Step-by-step notes on a computed minibinder for an SCP2 domain-containing protein

The target is an SCP2 domain-containing protein from Actinomycetes.
Target sequence: MKPYFNDASEVYQYLGGVFHVADAHPDVGPRLRASGLTFRIDYSRPAAILTVRMRPEGIEVIEGATDVRPDVRLAMSADNGDRFWRGEYNAAVGLATGEVRARGPVSKLLSLLPLAKPVFPIYQEMIAAKDRKAGP
Starting binder, the first reference: SRSRRVVRRLIRMLRRLLREFRRNRKGASAEAVAKVREAWRELDRIERSGDVGESIRRLLEIFDAIIELLANA

Predicted structure:
């Protein structure tokens, strides 16, 4: 099956970019920043590394290899990352099936899960731009 | 069966989340403590029942309840 994202640059544009949208969101941004959490996602198909730092001054998104130490480290396919932000992927099922692998205090990351829901429709608009660009 | 494996993995994951909540809680309310105990008892009941048909749905409901606890802690 063909991966939805063509390369790591697209993963960073959309799956990284959604955190900039979340940071700017008037209800979601402040709560994410207050968490102080740093997490890393090792995406596959295509391979891409995303490190997200929730700081009082803003959410930093680091693309690729970094010496920044995450609190929580995740691994999953980029297709499942896309499905998650579309609101089409159950995190519990992903963890149970091994499609999402996690190391560290996963409960800290999961406590932020309800904050993703308001972002789902915004991500759907972002990704619709990609689908229109690809054309019929 | 594959469904029984998913049920076992969900139970194991949810127990891990409950243990992490207990370890990291500071000043958790009596209500939160009671909800954790009830969630644990329900996981035990599901595991003993062996009934796969309803178990996944019930486990996902427990997951949602645990997420609410974590988000409000």
């Amino acid at each position: 099956m063909k991966p939805y994202f063509n390369d790591a640059s697209e993963v960073y544009q959309y799956l990284g970019g959604v955190f900039h949208v979340a940071d700017a969101h008037p209800d979601v941004g402040p709560r994410l920043r207050a968490s102080g959490l740093t997490f890393r996602i090792d995406y596959s198909r295509p391979a891409a590394i995303l490190t997200v730092r929730m700081r009082p001054e803003g959410i930093e998104v680091i693309e690729g290899a970094t010496d920044v130490r995450p609190d929580v480290r995740l691994a999953m396919s980029a297709d499942n990352g896309d499905r998650f932000w579309r609101g089409e992927y159950n995190a519990a099922v992903g963890l149970a099936t091994g499609e999402v692998r996690a190391r560290g205090p996963v409960s800290k990351l999961l406590s932020l899960l309800p904050l993703a829901k308001p972002v789902f429709p915004i991500y759907q608009e972002m990704i619709a731009a990609k689908d229109r660009k690809a054309g019929p | 069966s594959r469904s029984r494996r998913v049920v076992r993995r969900l139970i194991r994951m949810l127990r891990r989340l409950l243990r992490e909540f207990r370890r990291n809680r500071k000043g958790a309310s009596a209500e939160a403590v009671a909800k954790v105990r009830e969630a644990w008892r329900e996981l035990d009941r599901i595991e003993r029942s062996g009934d796969v048909g309803e178990s996944i749905r019930r486990l996902l409901e427990i997951f949602d309840a645990i997420i609410e606890l974590l988000a409000n802690a």
Every structure here, and every gain, loss or tie, is a computer estimate and not a laboratory measurement.

The first step makes the edit L60N in helix 3 of the binder. L60 packs against the target's V93, near the end of the contact area. Computed binding goes up, and L60N is carried forward. N60 gives up the V93 contact and forms a hydrogen bond with the target's N90 instead. The likely reason is that a polar side chain suits the polar N90 better than leucine does. Nearby, the binder's F63 now also reaches the target's A91.

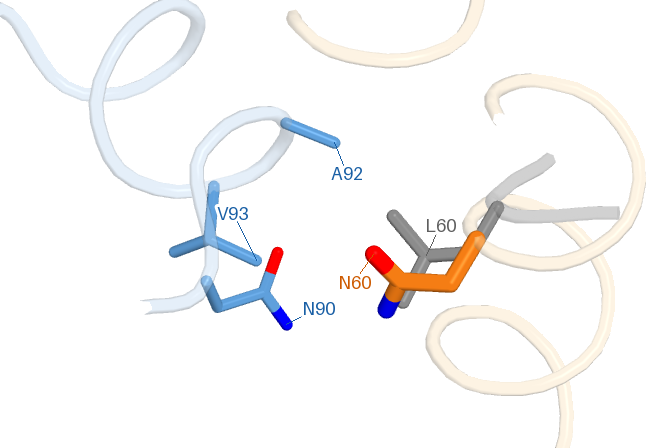
Close-up of L60N, with the old side chain gray, the new one orange and the target's N90, A92 and V93 blue. These views use one predicted model apiece and draw its polar contacts as dashes; the text follows the consensus of the predictions, so the two can differ.

Next comes L70G, further along helix 3. L70 rests on the target's S107 and S111. The edit is predicted to be very harmful, so the reference stays as it was. G70 has no side chain to fill the space, and only a faint contact with S111 remains. Loss of packing probably explains the drop, perhaps along with glycine's tendency to loosen a helix.

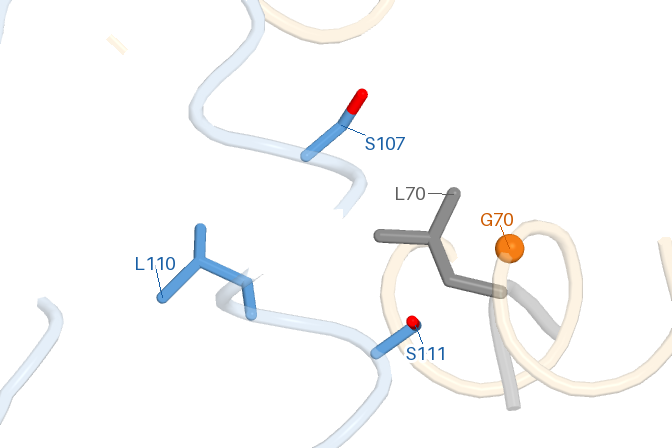
Close-up of L70G, with the target's S107, L110 and S111.

The edit in this step is F63Y. F63, in the middle of helix 3, sits among the target's A91, A92, L110 and L113. The change adds one hydroxyl group to the ring. It is predicted to destabilize the complex strongly, and F63 is kept. Y63 holds on to A92 alone. A polar group placed among greasy side chains is the probable cost.

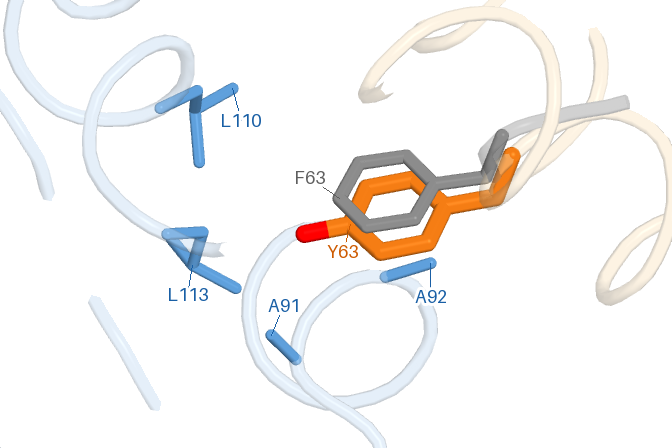
Close-up of F63Y, with the target's A91, A92, L110 and L113.

This step joins three edits, L10F/F63Y/L70F. L10, in helix 1, packs on the target's A92, V93 and A96; F63 and L70 have the contacts already described. Computed binding falls far below the reference, which does not change. The model finds no placement of this variant that it trusts, so there are no new contacts to interpret. F63Y is very harmful by itself and may be enough to account for the result, but the effects of L10F and L70F can't be read from this step.

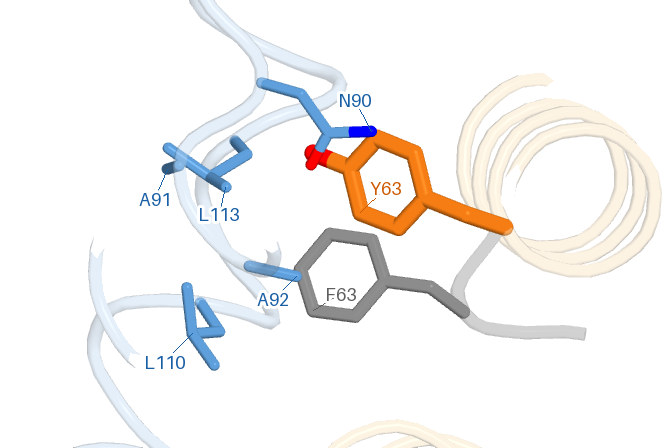
Close-up of F63Y from the triple variant, with the target's N90, A91, A92, L110 and L113.

Now L10M is tried alone, at the helix 1 position that touches the target's A92, V93 and A96. The edit is predicted to be harmless, with no clear gain, and the reference keeps L10. M10 touches the same three residues. Both side chains are hydrophobic and similar in size, which fits the tie.

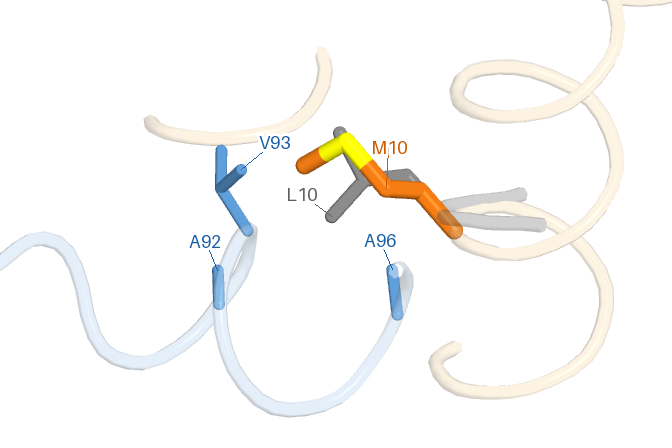
Close-up of L10M, with the target's A92, V93 and A96.

L10M returns here with two companions, as L10M/E20D/I67V. E20, in helix 1, hydrogen-bonds to the target's S107, and I67, in helix 3, packs on the target's L110 and P114. Together the edits are predicted to stabilize the complex, and all three join the reference. M10 keeps its contacts, D20 is left with only a weak touch on S107, and V67 now packs on L113 and P114. Since L10M alone is neutral, the gain probably involves E20D, I67V or the combination, but the step can't say which.

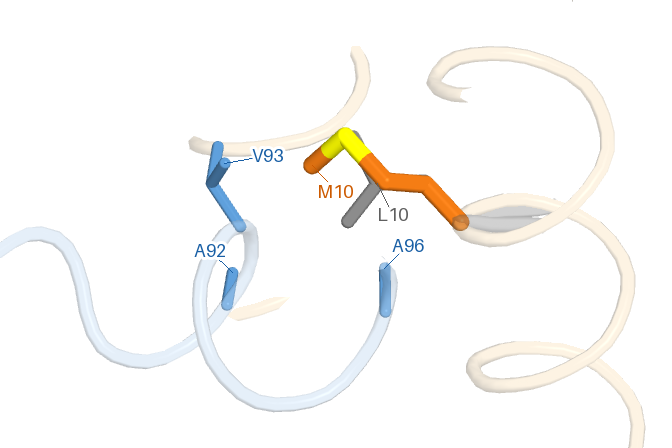
Close-up of L10M from the triple variant, with the target's A92, V93 and A96.

The next edits are N60D/F63Y/E68L, all in helix 3. N60 hydrogen-bonds to the target's N90, F63 fills its greasy site, and E68 makes only a slight contact with P114. Computed binding goes down sharply, and none of the three is kept. D60 still bonds to N90. Y63 packs on A92, L110 and P114 and gains a hydrogen bond to the backbone of L110, while L68 finds no lasting partner on the target. Even with that new bond, tyrosine appears in a much poorer design, as it did alone; the shares of N60D and E68L are unknown.

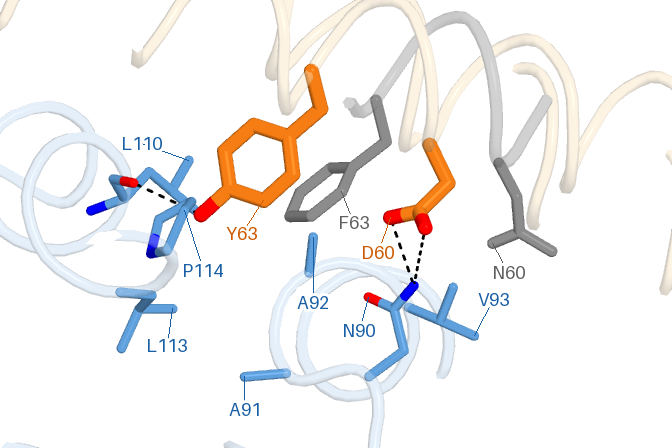
Close-up of F63Y and N60D, with the target's N90, A91, A92, V93, L110, L113 and P114.

Three edits follow, R9Y/V67A/L70I. R9, in helix 1, lies against the target's A96; V67 packs on L113 and P114; L70 packs on S107 and S111. The set is predicted to be very harmful, and the reference stands. Y9 and I70 keep their listed contacts, whereas A67 loses L113 and F63 loses A91. The smaller alanine may leave a gap beside L113, though the three effects are not separated.

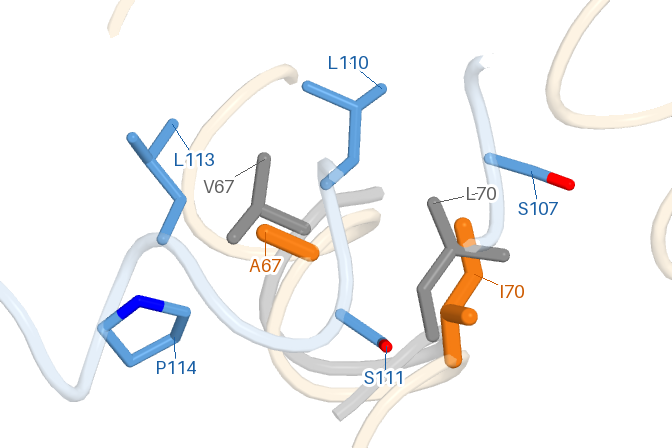
Close-up of L70I and V67A, with the target's S107, L110, S111, L113 and P114.

This step tests D20H/N60D/F63R. D20 just grazes the target's S107, N60 bonds to N90, and F63 is buried against A91, A92, L110 and L113. Computed binding drops by a large margin, and the edits are discarded. The model offers no trustworthy placement, so no contacts can be compared. A charged arginine in the hydrophobic site of F63 is a likely problem, but the other two edits may contribute.

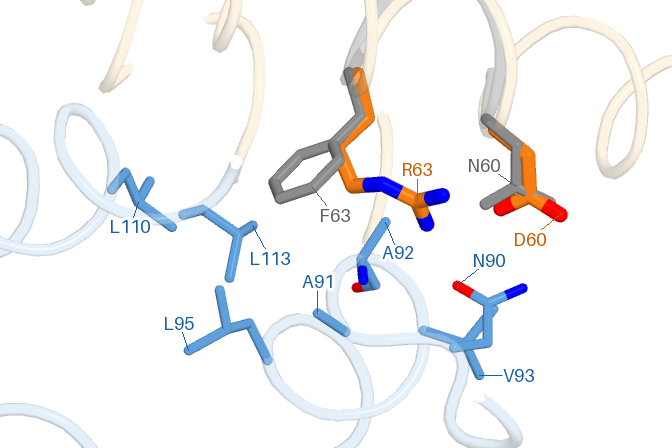
Close-up of F63R and N60D, with the variant laid onto the earlier design's pose and the target's N90, A91, A92, V93, L95, L110 and L113.

Here the edits are M10Q/V67F/L70Y. All three old residues are hydrophobic and touch the target: M10 at A92, V93 and A96, V67 at L113 and P114, and L70 at S107 and S111. The combination is predicted to destabilize the complex strongly, and the reference is unchanged. Again there is no reliable placement. Q10 puts a polar group where the target is greasy, and F67 and Y70 add bulk, but nothing shows which matters most.

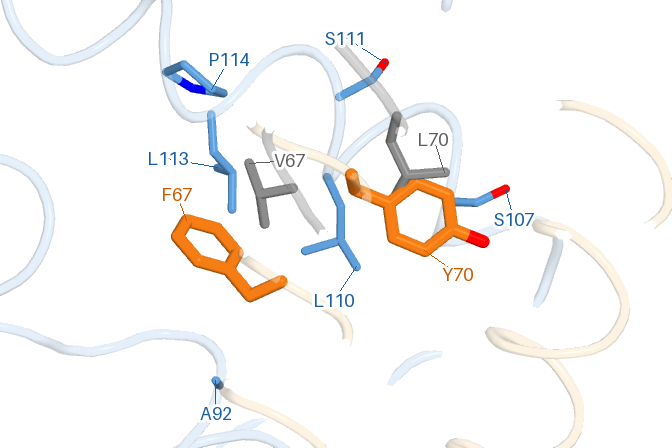
Close-up of V67F and L70Y, with the target's A92, S107, L110, S111, L113 and P114.

F63M swaps the ring for a flexible hydrophobic chain. F63 still touches the target's A91, A92, L110 and L113. The edit is predicted to be very harmful, and F63 stays. M63 reaches only A92 and L110. Being hydrophobic is evidently not sufficient here; the methionine seems to fill the site less well than the ring.

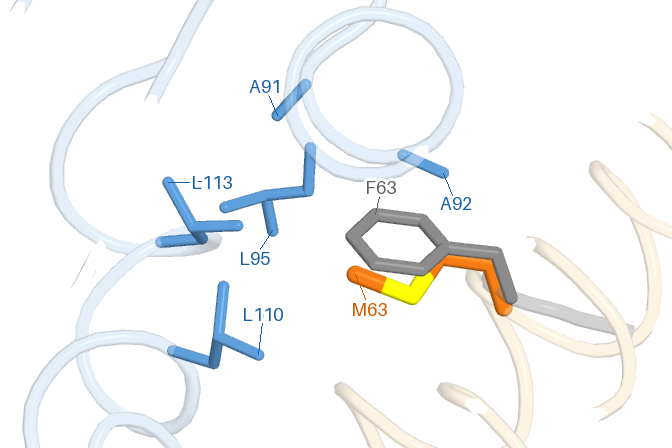
Close-up of F63M, with the target's A91, A92, L95, L110 and L113.

In helix 1, the edit is L17Y. L17 packs on the target's L110. Computed binding goes up, and Y17 enters the reference. It still packs on L110, and the binder's M13 picks up a contact with A96, while A71 lets go of P114. The larger aromatic ring may cover L110 more fully, although the contact list alone doesn't prove it.

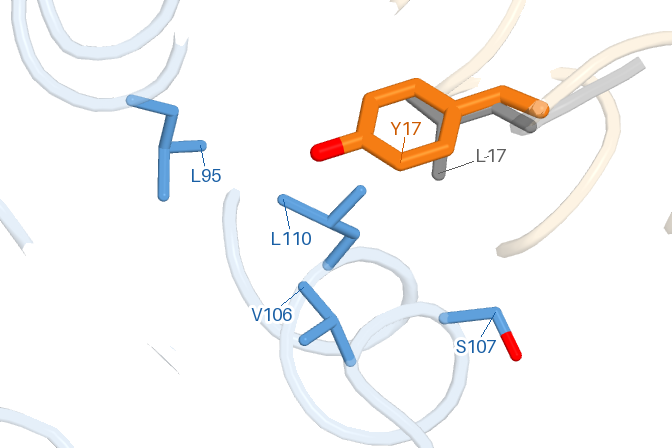
Close-up of L17Y, with the target's L95, V106, S107 and L110.

The following edit is F63V. In the current reference, F63 packs on the target's A91, A92, L95, L110 and L113. Valine is predicted to harm binding greatly, and the edit is dropped. V63 touches only A92 and V93, and the whole binder shifts on the target: M10 leaves A92 and V93 for T97, and R9 trades its packing on A96 for a hydrogen bond to the backbone of T97. Valine is probably too small to hold the original placement.

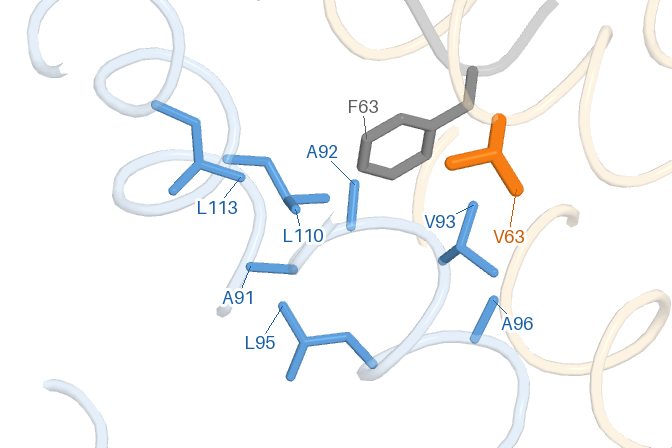
Close-up of F63V, with the target's A91, A92, V93, L95, A96, L110 and L113.

Three edits arrive together as V6L/N24E/L70F. V6, near the start of helix 1, packs on the target's T97; N24, near that helix's end, has no steady partner; L70 packs on S107, L110 and S111. The set is predicted to be helpful, and all three edits are carried forward. L6 now packs on V93, E24 hydrogen-bonds to S107, and F70 keeps all three contacts of the old leucine. The new bond and the larger hydrophobic surfaces could each help, but credit can't be divided.

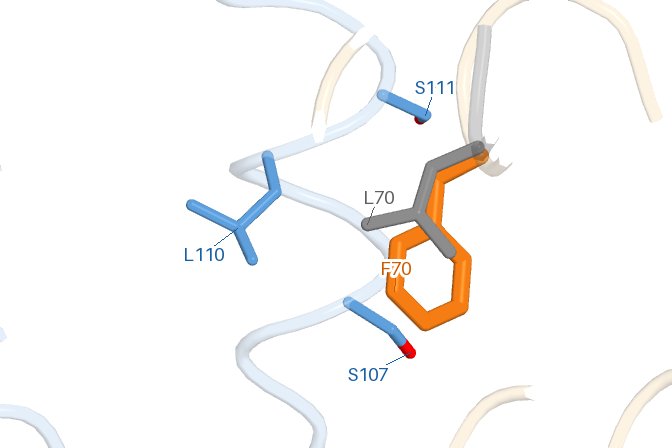
Close-up of L70F, with the target's S107, L110 and S111.

M13I changes the middle of helix 1, where M13 packs on the target's A92, L95 and A96. Computed binding goes down, clearly but not drastically, and M13 is retained. I13 keeps L95 and A96 but loses A92, and F63 loses L95. Isoleucine is equally greasy but shorter, so reach is the likelier issue.

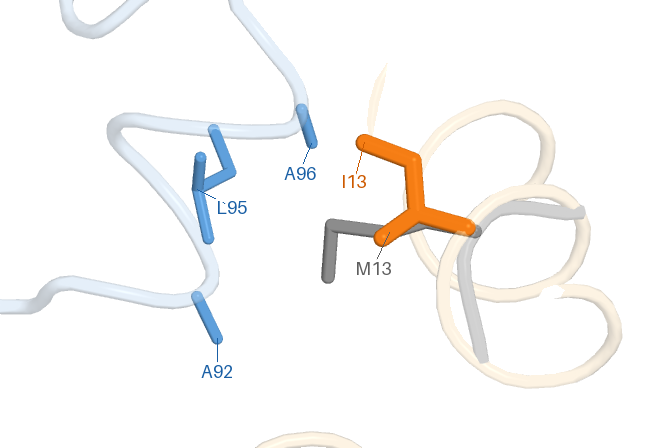
Close-up of M13I, with the target's A92, L95 and A96.

Another edit at the aromatic position is F63Q, which replaces the ring touching the target's A91, A92, L95, L110 and L113 with a polar chain. It is predicted to destabilize the complex severely, and the reference holds. Q63 keeps only A92, and M10 loses its own contact with that residue. Glutamine probably pays for placing an amide among hydrophobic neighbors while filling less of the space.

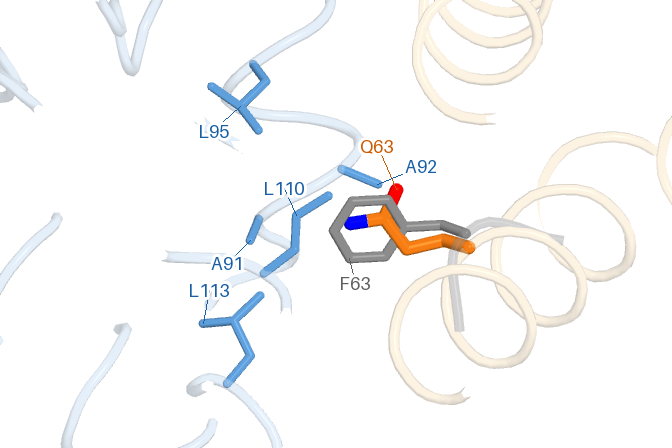
Close-up of F63Q, with the target's A91, A92, L95, L110 and L113.

R12P is in helix 1, at a residue with no steady contact with the target. The edit is predicted to be harmless, and R12 remains in the reference. P12 touches nothing on the target either, though M10 loses V93. The tie fits a position away from the interface, but it deserves caution: proline often disturbs helices, and the contacts say nothing about folding.

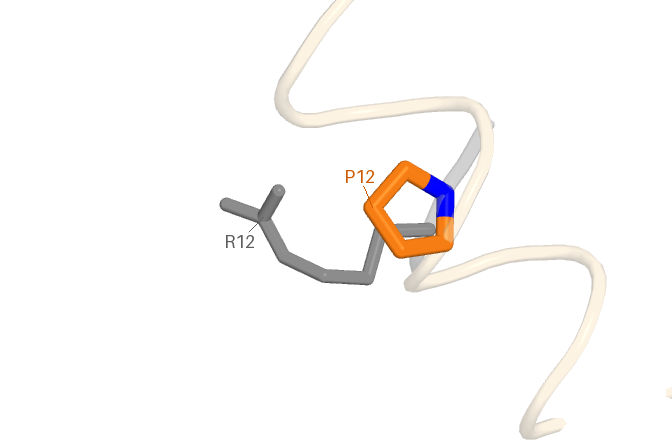
Close-up of R12P, where no target residue is close enough to be drawn.

The last step combines R2K/I56L/N60M. R2 and I56 have no steady contact with the target, while N60 hydrogen-bonds to N90. Computed binding goes down, and the edits are left out. K2 and L56 still touch nothing on the target. M60 packs on N90 and A92 but can't replace the hydrogen bond, and F63 loses A91 and L95. Losing that bond is a plausible cause, though the other edits are not ruled out.

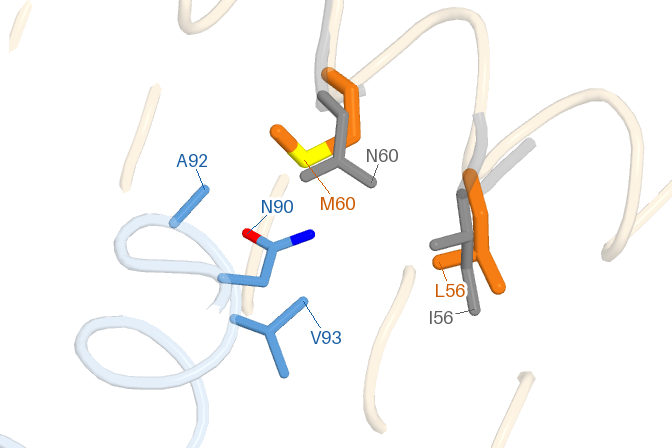
Close-up of N60M and I56L, with the target's N90, A92 and V93.

The best design is therefore the reference set by V6L/N24E/L70F, which also carries L60N, L10M, E20D, I67V and L17Y. It is predicted to bind far better than the starting binder.
Final binder: SRSRRLVRRMIRMLRRYLRDFRRERKGASAEAVAKVREAWRELDRIERSGDVGESIRRLNEIFDAIVELFANA

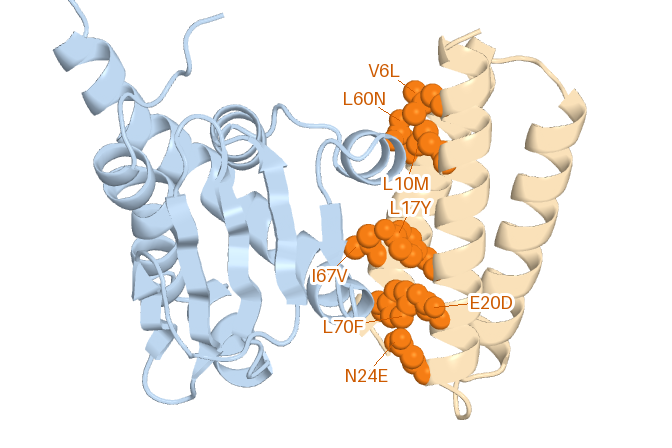
The whole final complex, with the target pale blue, the binder pale orange and the side chains that differ from the start shown as orange spheres.

What the predictions favor is a greasy two-helix surface with a few polar contacts at its edges. F63 matters most clearly: it sits among the target's A91, A92, L95, L110 and L113, and tyrosine, methionine, valine and glutamine each cost a great deal when tried alone. Keep phenylalanine there. In helix 1, position 10 accepts leucine or methionine against A92, V93 and A96, M13 is preferred to isoleucine, and tyrosine is favored at 17 beside L110. Position 70 needs a side chain with bulk against S107, L110 and S111; glycine fails badly, and phenylalanine appears in the best design, though it was never tested alone there. Valine at 67 is also part of a winning set, without separate proof. At position 60, asparagine bonded to N90 beats leucine, and E24 offers a possible second polar link, to S107. The things to avoid are polar or undersized replacements at F63 and an empty space at position 70.